User: The target is the anti-sigma-factor antagonist from Streptomyces sp. 1114.5.

Target sequence: MKDEDLFRTRTMVSQDTASLSLEGELDIATAPLLLTAVGRSVRDHPQHLDLDVAALGFCDAAGVRALLQARRVCRAHGTEFRLTGVRPRFHRILAMLRVADLLAGQASPHGIPRAAVSPEPL

Starting minibinder: MSEERIKKRIKRNKKYFSGIDEIYAELIIEIAKEYKKIGKLTEEVKQDLLNLLGFSSLEYYEIVKKIINQ

Here is the predicted structure of the unmutated complex.
Amino acid sequence: MKDEDLFRTRTMVSQDTASLSLEGELDIATAPLLLTAVGRSVRDHPQHLDLDVAALGFCDAAGVRALLQARRVCRAHGTEFRLTGVRPRFHRILAMLRVADLLAGQASPHGIPRAAVSPEPL
Amino acid sequence: MSEERIKKRIKRNKKYFSGIDEIYAELIIEIAKEYKKIGKLTEEVKQDLLNLLGFSSLEYYEIVKKIINQ
Repeated sequence: MKDEDLFRTRTMVSQDTASLSLEGELDIATAPLLLTAVGRSVRDHPQHLDLDVAALGFCDAAGVRALLQARRVCRAHGTEFRLTGVRPRFHRILAMLRVADLLAGQASPHGIPRAAVSPEPL
Repeated sequence: MSEERIKKRIKRNKKYFSGIDEIYAELIIEIAKEYKKIGKLTEEVKQDLLNLLGFSSLEYYEIVKKIINQ
């Protein structure tokens, strides 16, 4: 089974926003696919990157770490990272891992990241 | 998650893990202990915690599963 069969992104780019809709399973094997897509999406420094996790069927701790890395890539490009489609179960997972500040990034202007003071990788 | 899917995920992920499993396992066990203390370690929470575990070996998965179910 190819990694592309396990994890997909669908991309839409508008004037100021890149949007990625995630589908499938996000773990250590598929995290590079996410980060490649994020890197491509922020290359031209959009104001926002919307990362939609509503269709994500599985995410382990390595997957959550990849989301944190995606936010760091966005901040390095001056792009506001916004996590959308967060269902109650996924919200609970982020809260249990003490990284619910991924959700606060939706309102984080100018890339002053809480992640700069957060514990290093989960 | 079914045992078959767990085994497939372990086989797929094995080449990426070295030492990281212990860090995630310790974190998951500590979270489970805290949720147990406050009476919130439901079966749903246990399964969410087990799903968070990086799978480099079935042995780690089974050890953590036993710990959080006690």

Advisor: All structures and binding outcomes here are computed, and none has been checked by experiment.

User: What happens with E44A, V45A and N51R?

Advisor: This design is predicted to bind worse than the start. In the binder's third helix, Glu44 forms a salt bridge with target Arg92, Val45 grazes Arg92 and Met96, and Asn51 rests against Phe58. The variant cannot be placed reliably. Losing the salt bridge may matter, but no substitution can be blamed individually.

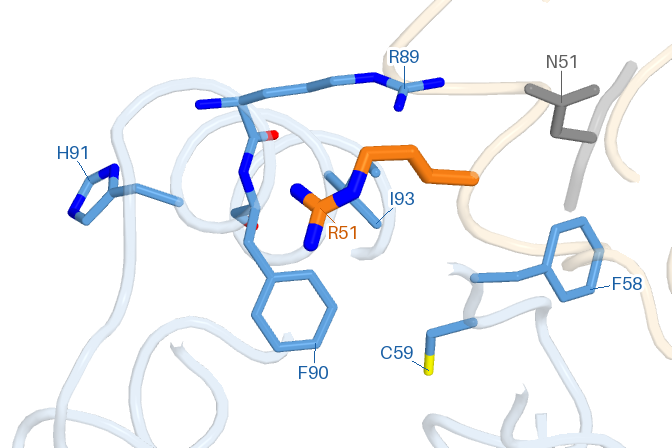
N51R overlaid on the earlier pose near target Phe58 and Arg89, with the old side chain gray, the new one orange and target residues blue. These views use one predicted model apiece and draw its polar contacts as dashes; the discussion ignores those that don't recur across predictions.

User: And R9L?

Advisor: It scores far below the starting design, with no dependable pose. Arg9, in the binder's first helix, pairs with target Glu25 and Asp27 and touches Phe58. Leucine could suit the aromatic ring but offers the acids no charge, which probably explains the drop.

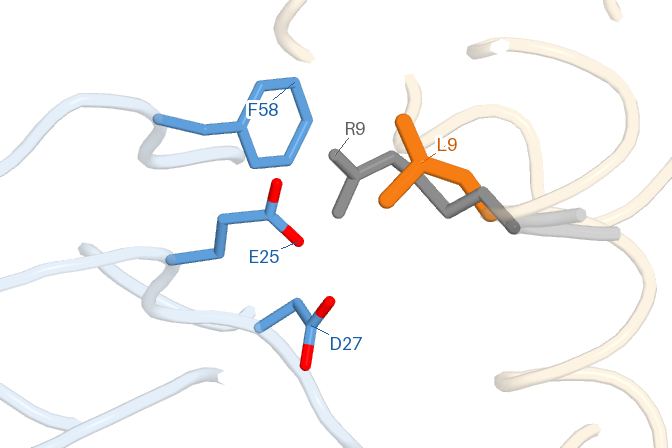
R9L beside target Glu25, Asp27 and Phe58.

User: What about D48E?

Advisor: The design comes out far behind in the prediction. Asp48, in the binder's third helix, forms salt bridges with target Arg89 and Arg92. Glutamate keeps the charge but adds a methylene, and the binding mode becomes uncertain. This suggests that the carboxylate's exact placement matters.

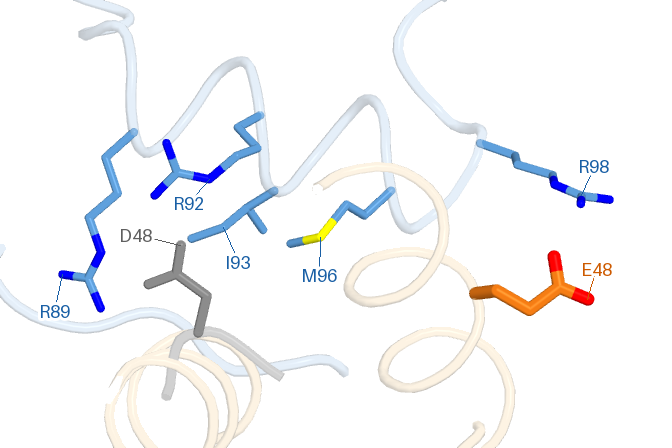
D48E overlaid on the earlier pose near target Arg89 and Arg92.

User: And D48N?

Advisor: It too is predicted to bind much worse, and its pose is unresolved. Asparagine is about aspartate's size, but a neutral amide cannot form salt bridges with the target's arginines. The position apparently needs both short reach and negative charge.

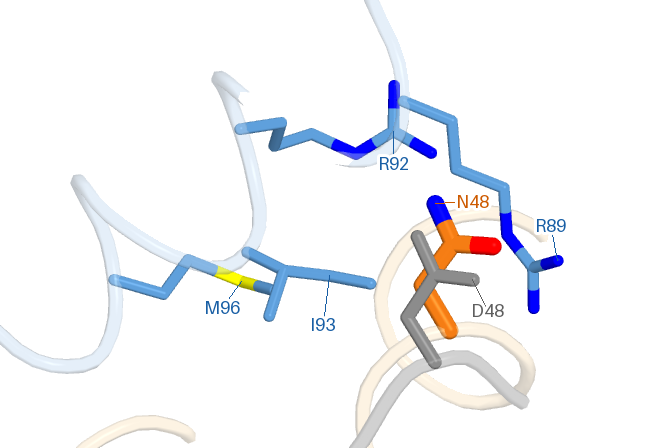
D48N overlaid on the earlier pose near target Arg89 and Arg92.

User: How do Y24M, L27M and L49D fare together?

Advisor: They score far below the start. In the binder's second helix, Tyr24 lies against target Ala61, Ala62 and Leu122, while Leu27 skims Leu97 and Leu122. Leu49, in the third, meets target Met96. No reliable complex emerges. Putting a charge against nonpolar Met96 is plausibly costly, though that substitution is not isolated.

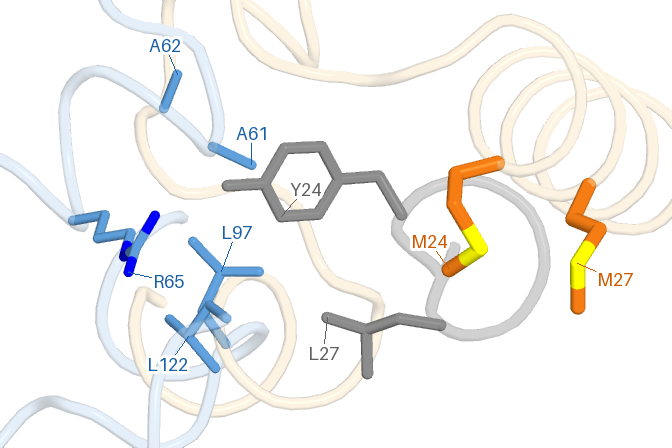
Y24M and L27M overlaid on the earlier pose near target Ala61, Ala62, Leu97 and Leu122.

User: What does R9I do?

Advisor: It comes out behind the start, though less severely than R9L. The pose is again uncertain, so contacts cannot explain that difference. Like leucine, isoleucine cannot pair with target Glu25 and Asp27, consistent with a need for positive charge here.

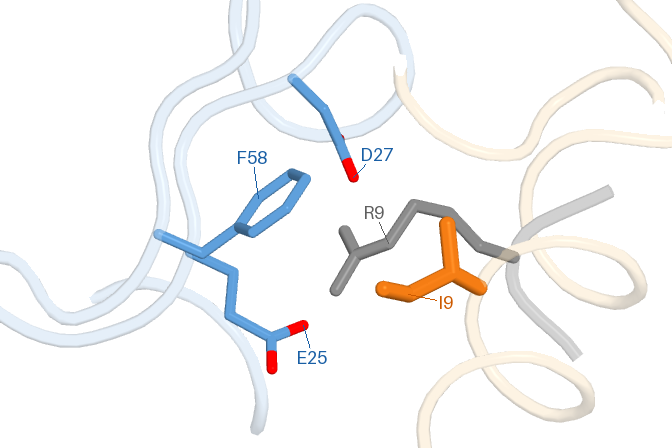
R9I beside target Glu25, Asp27 and Phe58.

User: And R9M, Y24R and E44Q?

Advisor: This design is predicted to bind far worse and has no trustworthy placement. It removes the charges that pair with target Glu25, Asp27 and Arg92, and replaces the ring beside target Ala61 and Ala62 with a cation. Any of these could contribute.

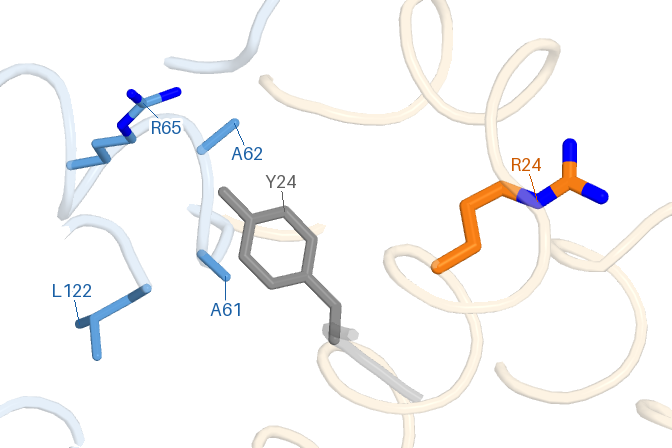
Y24R overlaid on the earlier pose near target Ala61, Ala62 and Arg65.

User: What about N13F?

Advisor: The prediction puts it far behind the start. Asn13, in the binder's first helix, touches target Ile28, and the variant's pose is unclear. A bulky ring may fit poorly on this loop, where Ile28 neighbors the charged Asp27.

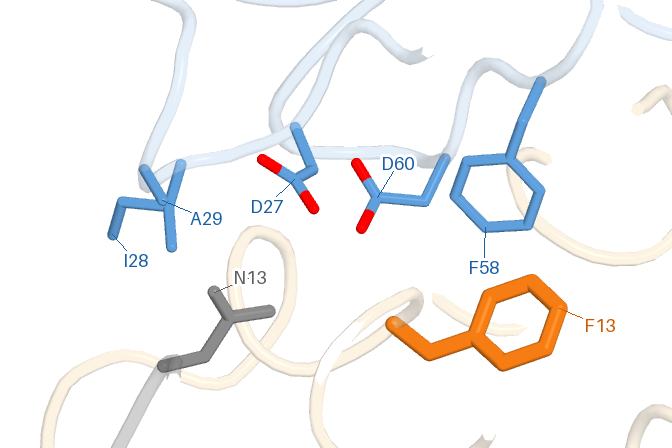
N13F overlaid on the earlier pose near target Asp27, Ile28 and Ala29.

User: And V45F?

Advisor: It scores far below the start, which remains the incumbent. Binder Val45 only brushes target Arg92 and Met96, yet with phenylalanine no convincing complex forms in the model. There may be less room here than that light contact implies.

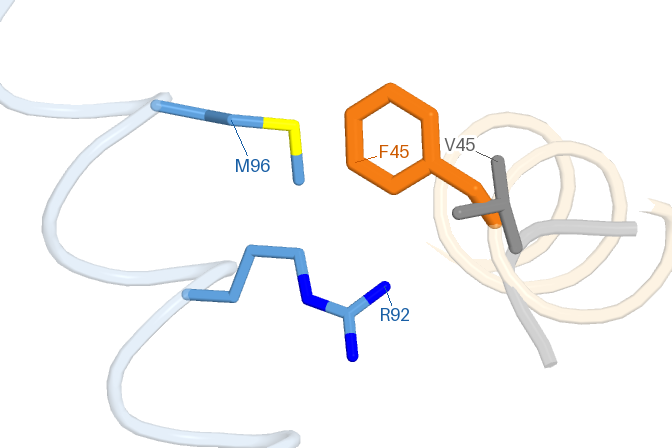
V45F beside target Arg92 and Met96.

User: How does I63G do?

Advisor: It is predicted to bind better and becomes the incumbent. Position 63, in the binder's fourth helix, has no consistent target contact as either residue, so contacts do not explain the gain. Glycine usually weakens helices, and any benefit is presumably indirect.

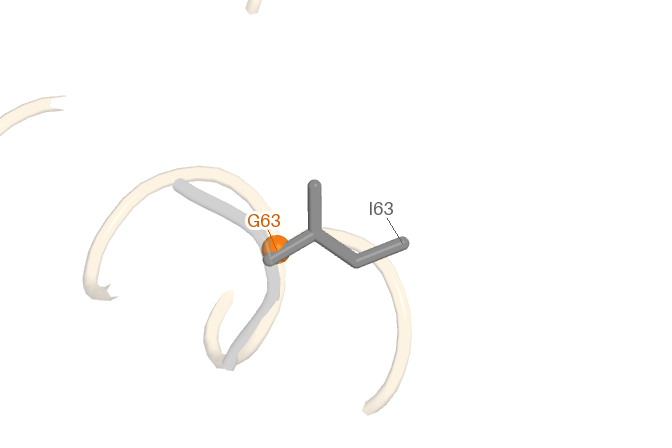
I63G, with no target residue close enough to be drawn.

User: What if L27Y, D48F and L52V are added?

Advisor: The design falls far behind in the prediction, with no settled pose. Binder Leu27 lightly touches target Leu97, and Asp48 bridges Arg89 and Arg92. Leu52, in the third helix, nestles against target Asp60, Ile93 and Leu97, with a backbone hydrogen bond to Ala61. Losing aspartate fits the earlier results, but the larger tyrosine and shorter valine may also hurt.

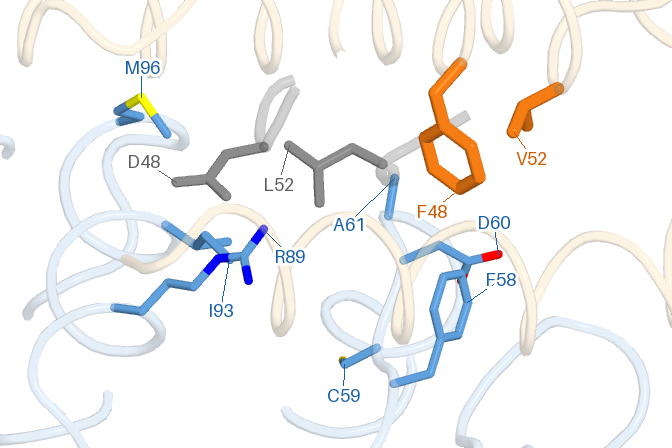
L52V and D48F overlaid on the earlier pose near target Asp60, Ala61, Arg89 and Ile93.

User: And F17L, I20N and Y35Q?

Advisor: Together they score above the incumbent and are all carried forward. In the binder's loop, position 17 has no persistent target contact on either side of this change, and position 20 loses a faint touch with target Arg65. Gln35, in the second helix, meets target Met96 as tyrosine does. Binder Val45 gains contact with Arg92 and Met96, perhaps reflecting closer seating, but the credit cannot be divided.

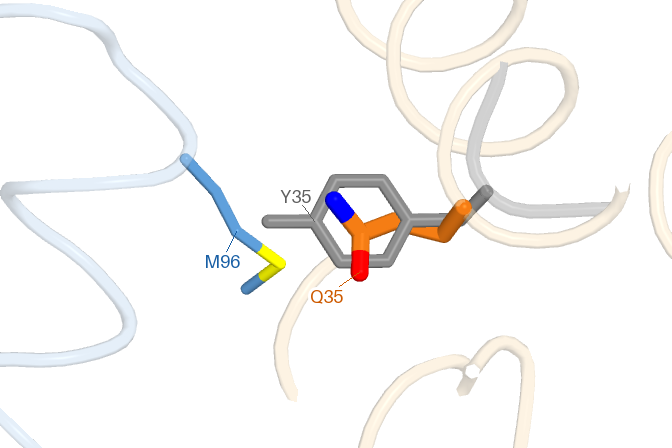
Y35Q beside target Met96.

User: What about D21N?

Advisor: This design comes out ahead in the prediction and is the new incumbent. Neither residue at this binder loop position holds a target contact. Elsewhere, binder Arg12 gains contact with target Ala29, while Met1 and Ile6 leave target Phe58 and Asn13 loses a hydrogen bond to target Asp27. These shifts do not readily explain the gain.

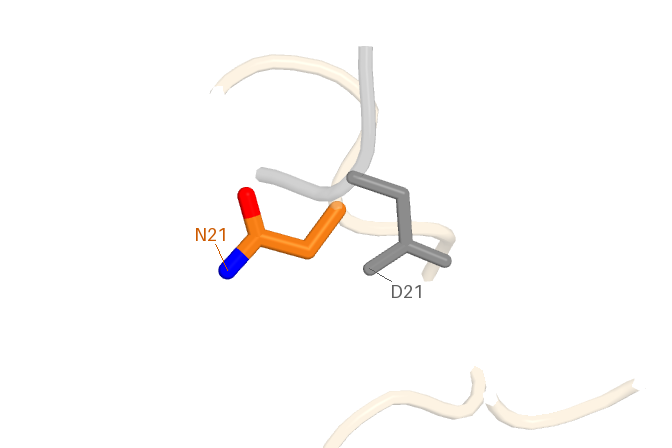
D21N, with no target residue near enough to be shown.

User: And Q35R?

Advisor: It is predicted to bind better, so arginine stays. Like glutamine, it lies against target Met96, which its longer aliphatic stem may cover more effectively. Binder Glu44 gains packing against target Arg92, while Arg9 loses its salt bridge to target Glu25.

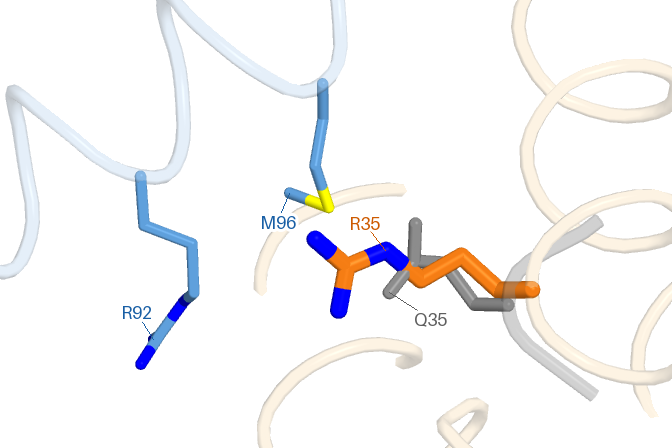
Q35R beside target Arg92 and Met96.

User: How does V45I fare?

Advisor: It scores far below the incumbent. Isoleucine keeps valine's contact with target Met96 and adds Arg92. Binder Arg9 trades target Asp60 for Glu25, and Met1 and Asn13 regain their contacts, but Arg12 leaves target Leu6 and Tyr24 leaves target Ala61. As with phenylalanine, extra bulk may disturb how the binder sits.

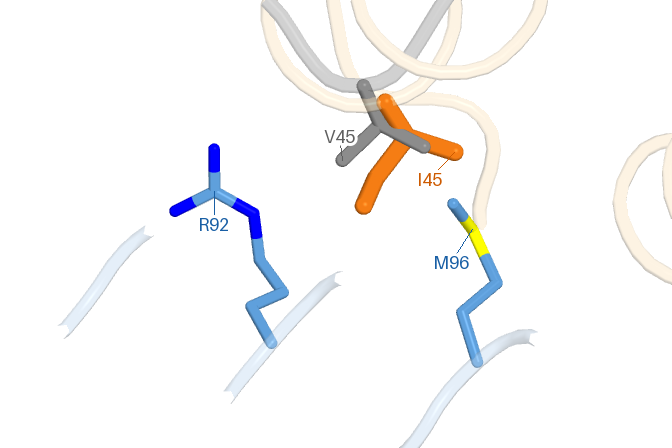
V45I beside target Arg92 and Met96.

User: What about E22V, R35L and D48W?

Advisor: They are predicted to bind much worse, leaving the pose undetermined. Binder Glu22 sits in a loop without lasting target contact, Arg35 meets target Met96, and Asp48 pairs with Arg89 and Arg92. Tryptophan at 48 is a likely culprit given the other results there, though it is not tested alone.

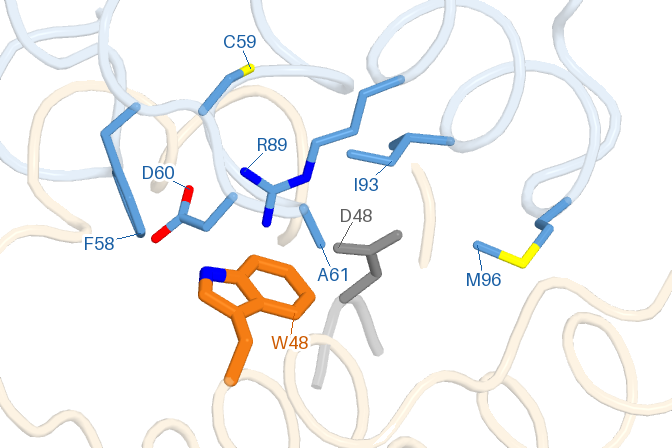
D48W overlaid on the earlier pose near target Arg89, Ile93 and Met96.

User: And Y60F?

Advisor: It comes out behind in the prediction and is not kept. Neither ring, in the binder's fourth helix, reliably touches the target. Yet binder Glu34 loses its salt bridge to target Arg98, and Leu52 its packing against target Ala61. The hydroxyl may help support the binder's shape.

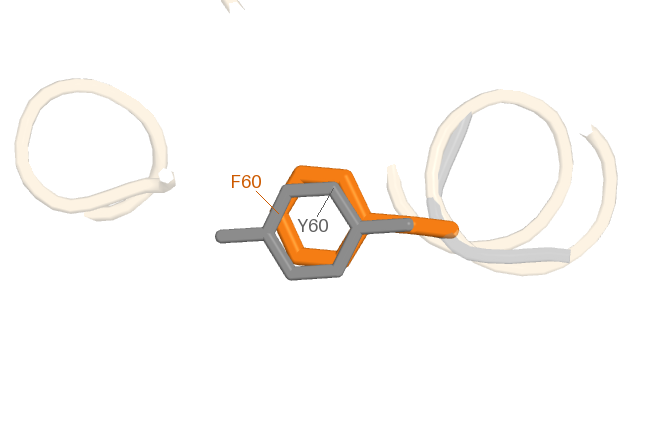
Y60F, with the old binder laid onto the new pose and no target residue close enough to be drawn.

User: Which design is best overall?

Advisor: The one carrying F17L, I20N, D21N, Y35R and I63G. It is predicted to bind far better than the start, with a confidently modeled interface.

Final sequence: MSEERIKKRIKRNKKYLSGNNEIYAELIIEIAKERKKIGKLTEEVKQDLLNLLGFSSLEYYEGVKKIINQ

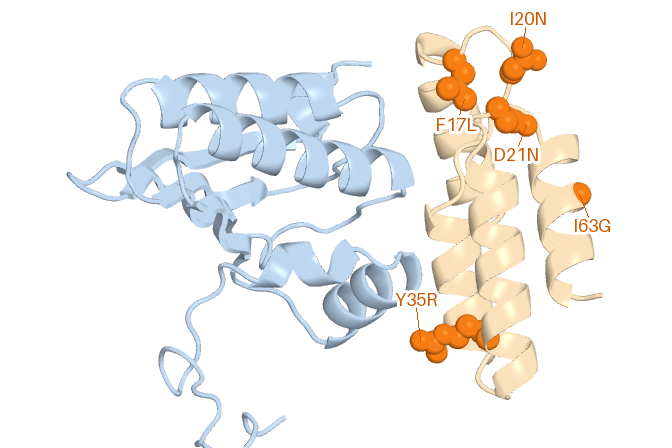
The final complex, with the target pale blue, the binder pale orange and side chains that differ from the start as orange spheres.

User: What does this target want from a binder?

Advisor: The predictions favor charged partners around a nonpolar core. Binder Arg5, Arg9 and Arg12 pair with target Glu25, Asp60 and Asp27, respectively. Acidic Asp48 meets target Arg89 and Arg92, supported by Glu44 at Arg92 and Glu34 at Arg98.

Between them, binder Ile31, Val45, Leu49 and Arg35 surround target Met96, while Leu52 reaches Ile93 and Leu97 and hydrogen-bonds to Ala61 through its backbone. Binder Tyr24 also meets Ala61, Tyr16 and Leu17 cover target Ile28, and Asn51 touches Phe58. Many of these positions are never varied alone, so their preferences are less certain.

The predictions most clearly favor keeping arginine at 9, aspartate at 48 and compact valine at 45. They disfavor nonpolar residues at 9, a longer or neutral side chain at 48, added bulk at 13 or 45, and removing the hydroxyl at 60. Away from the interface, they favor Asn21 and Gly63, for reasons the contacts leave open.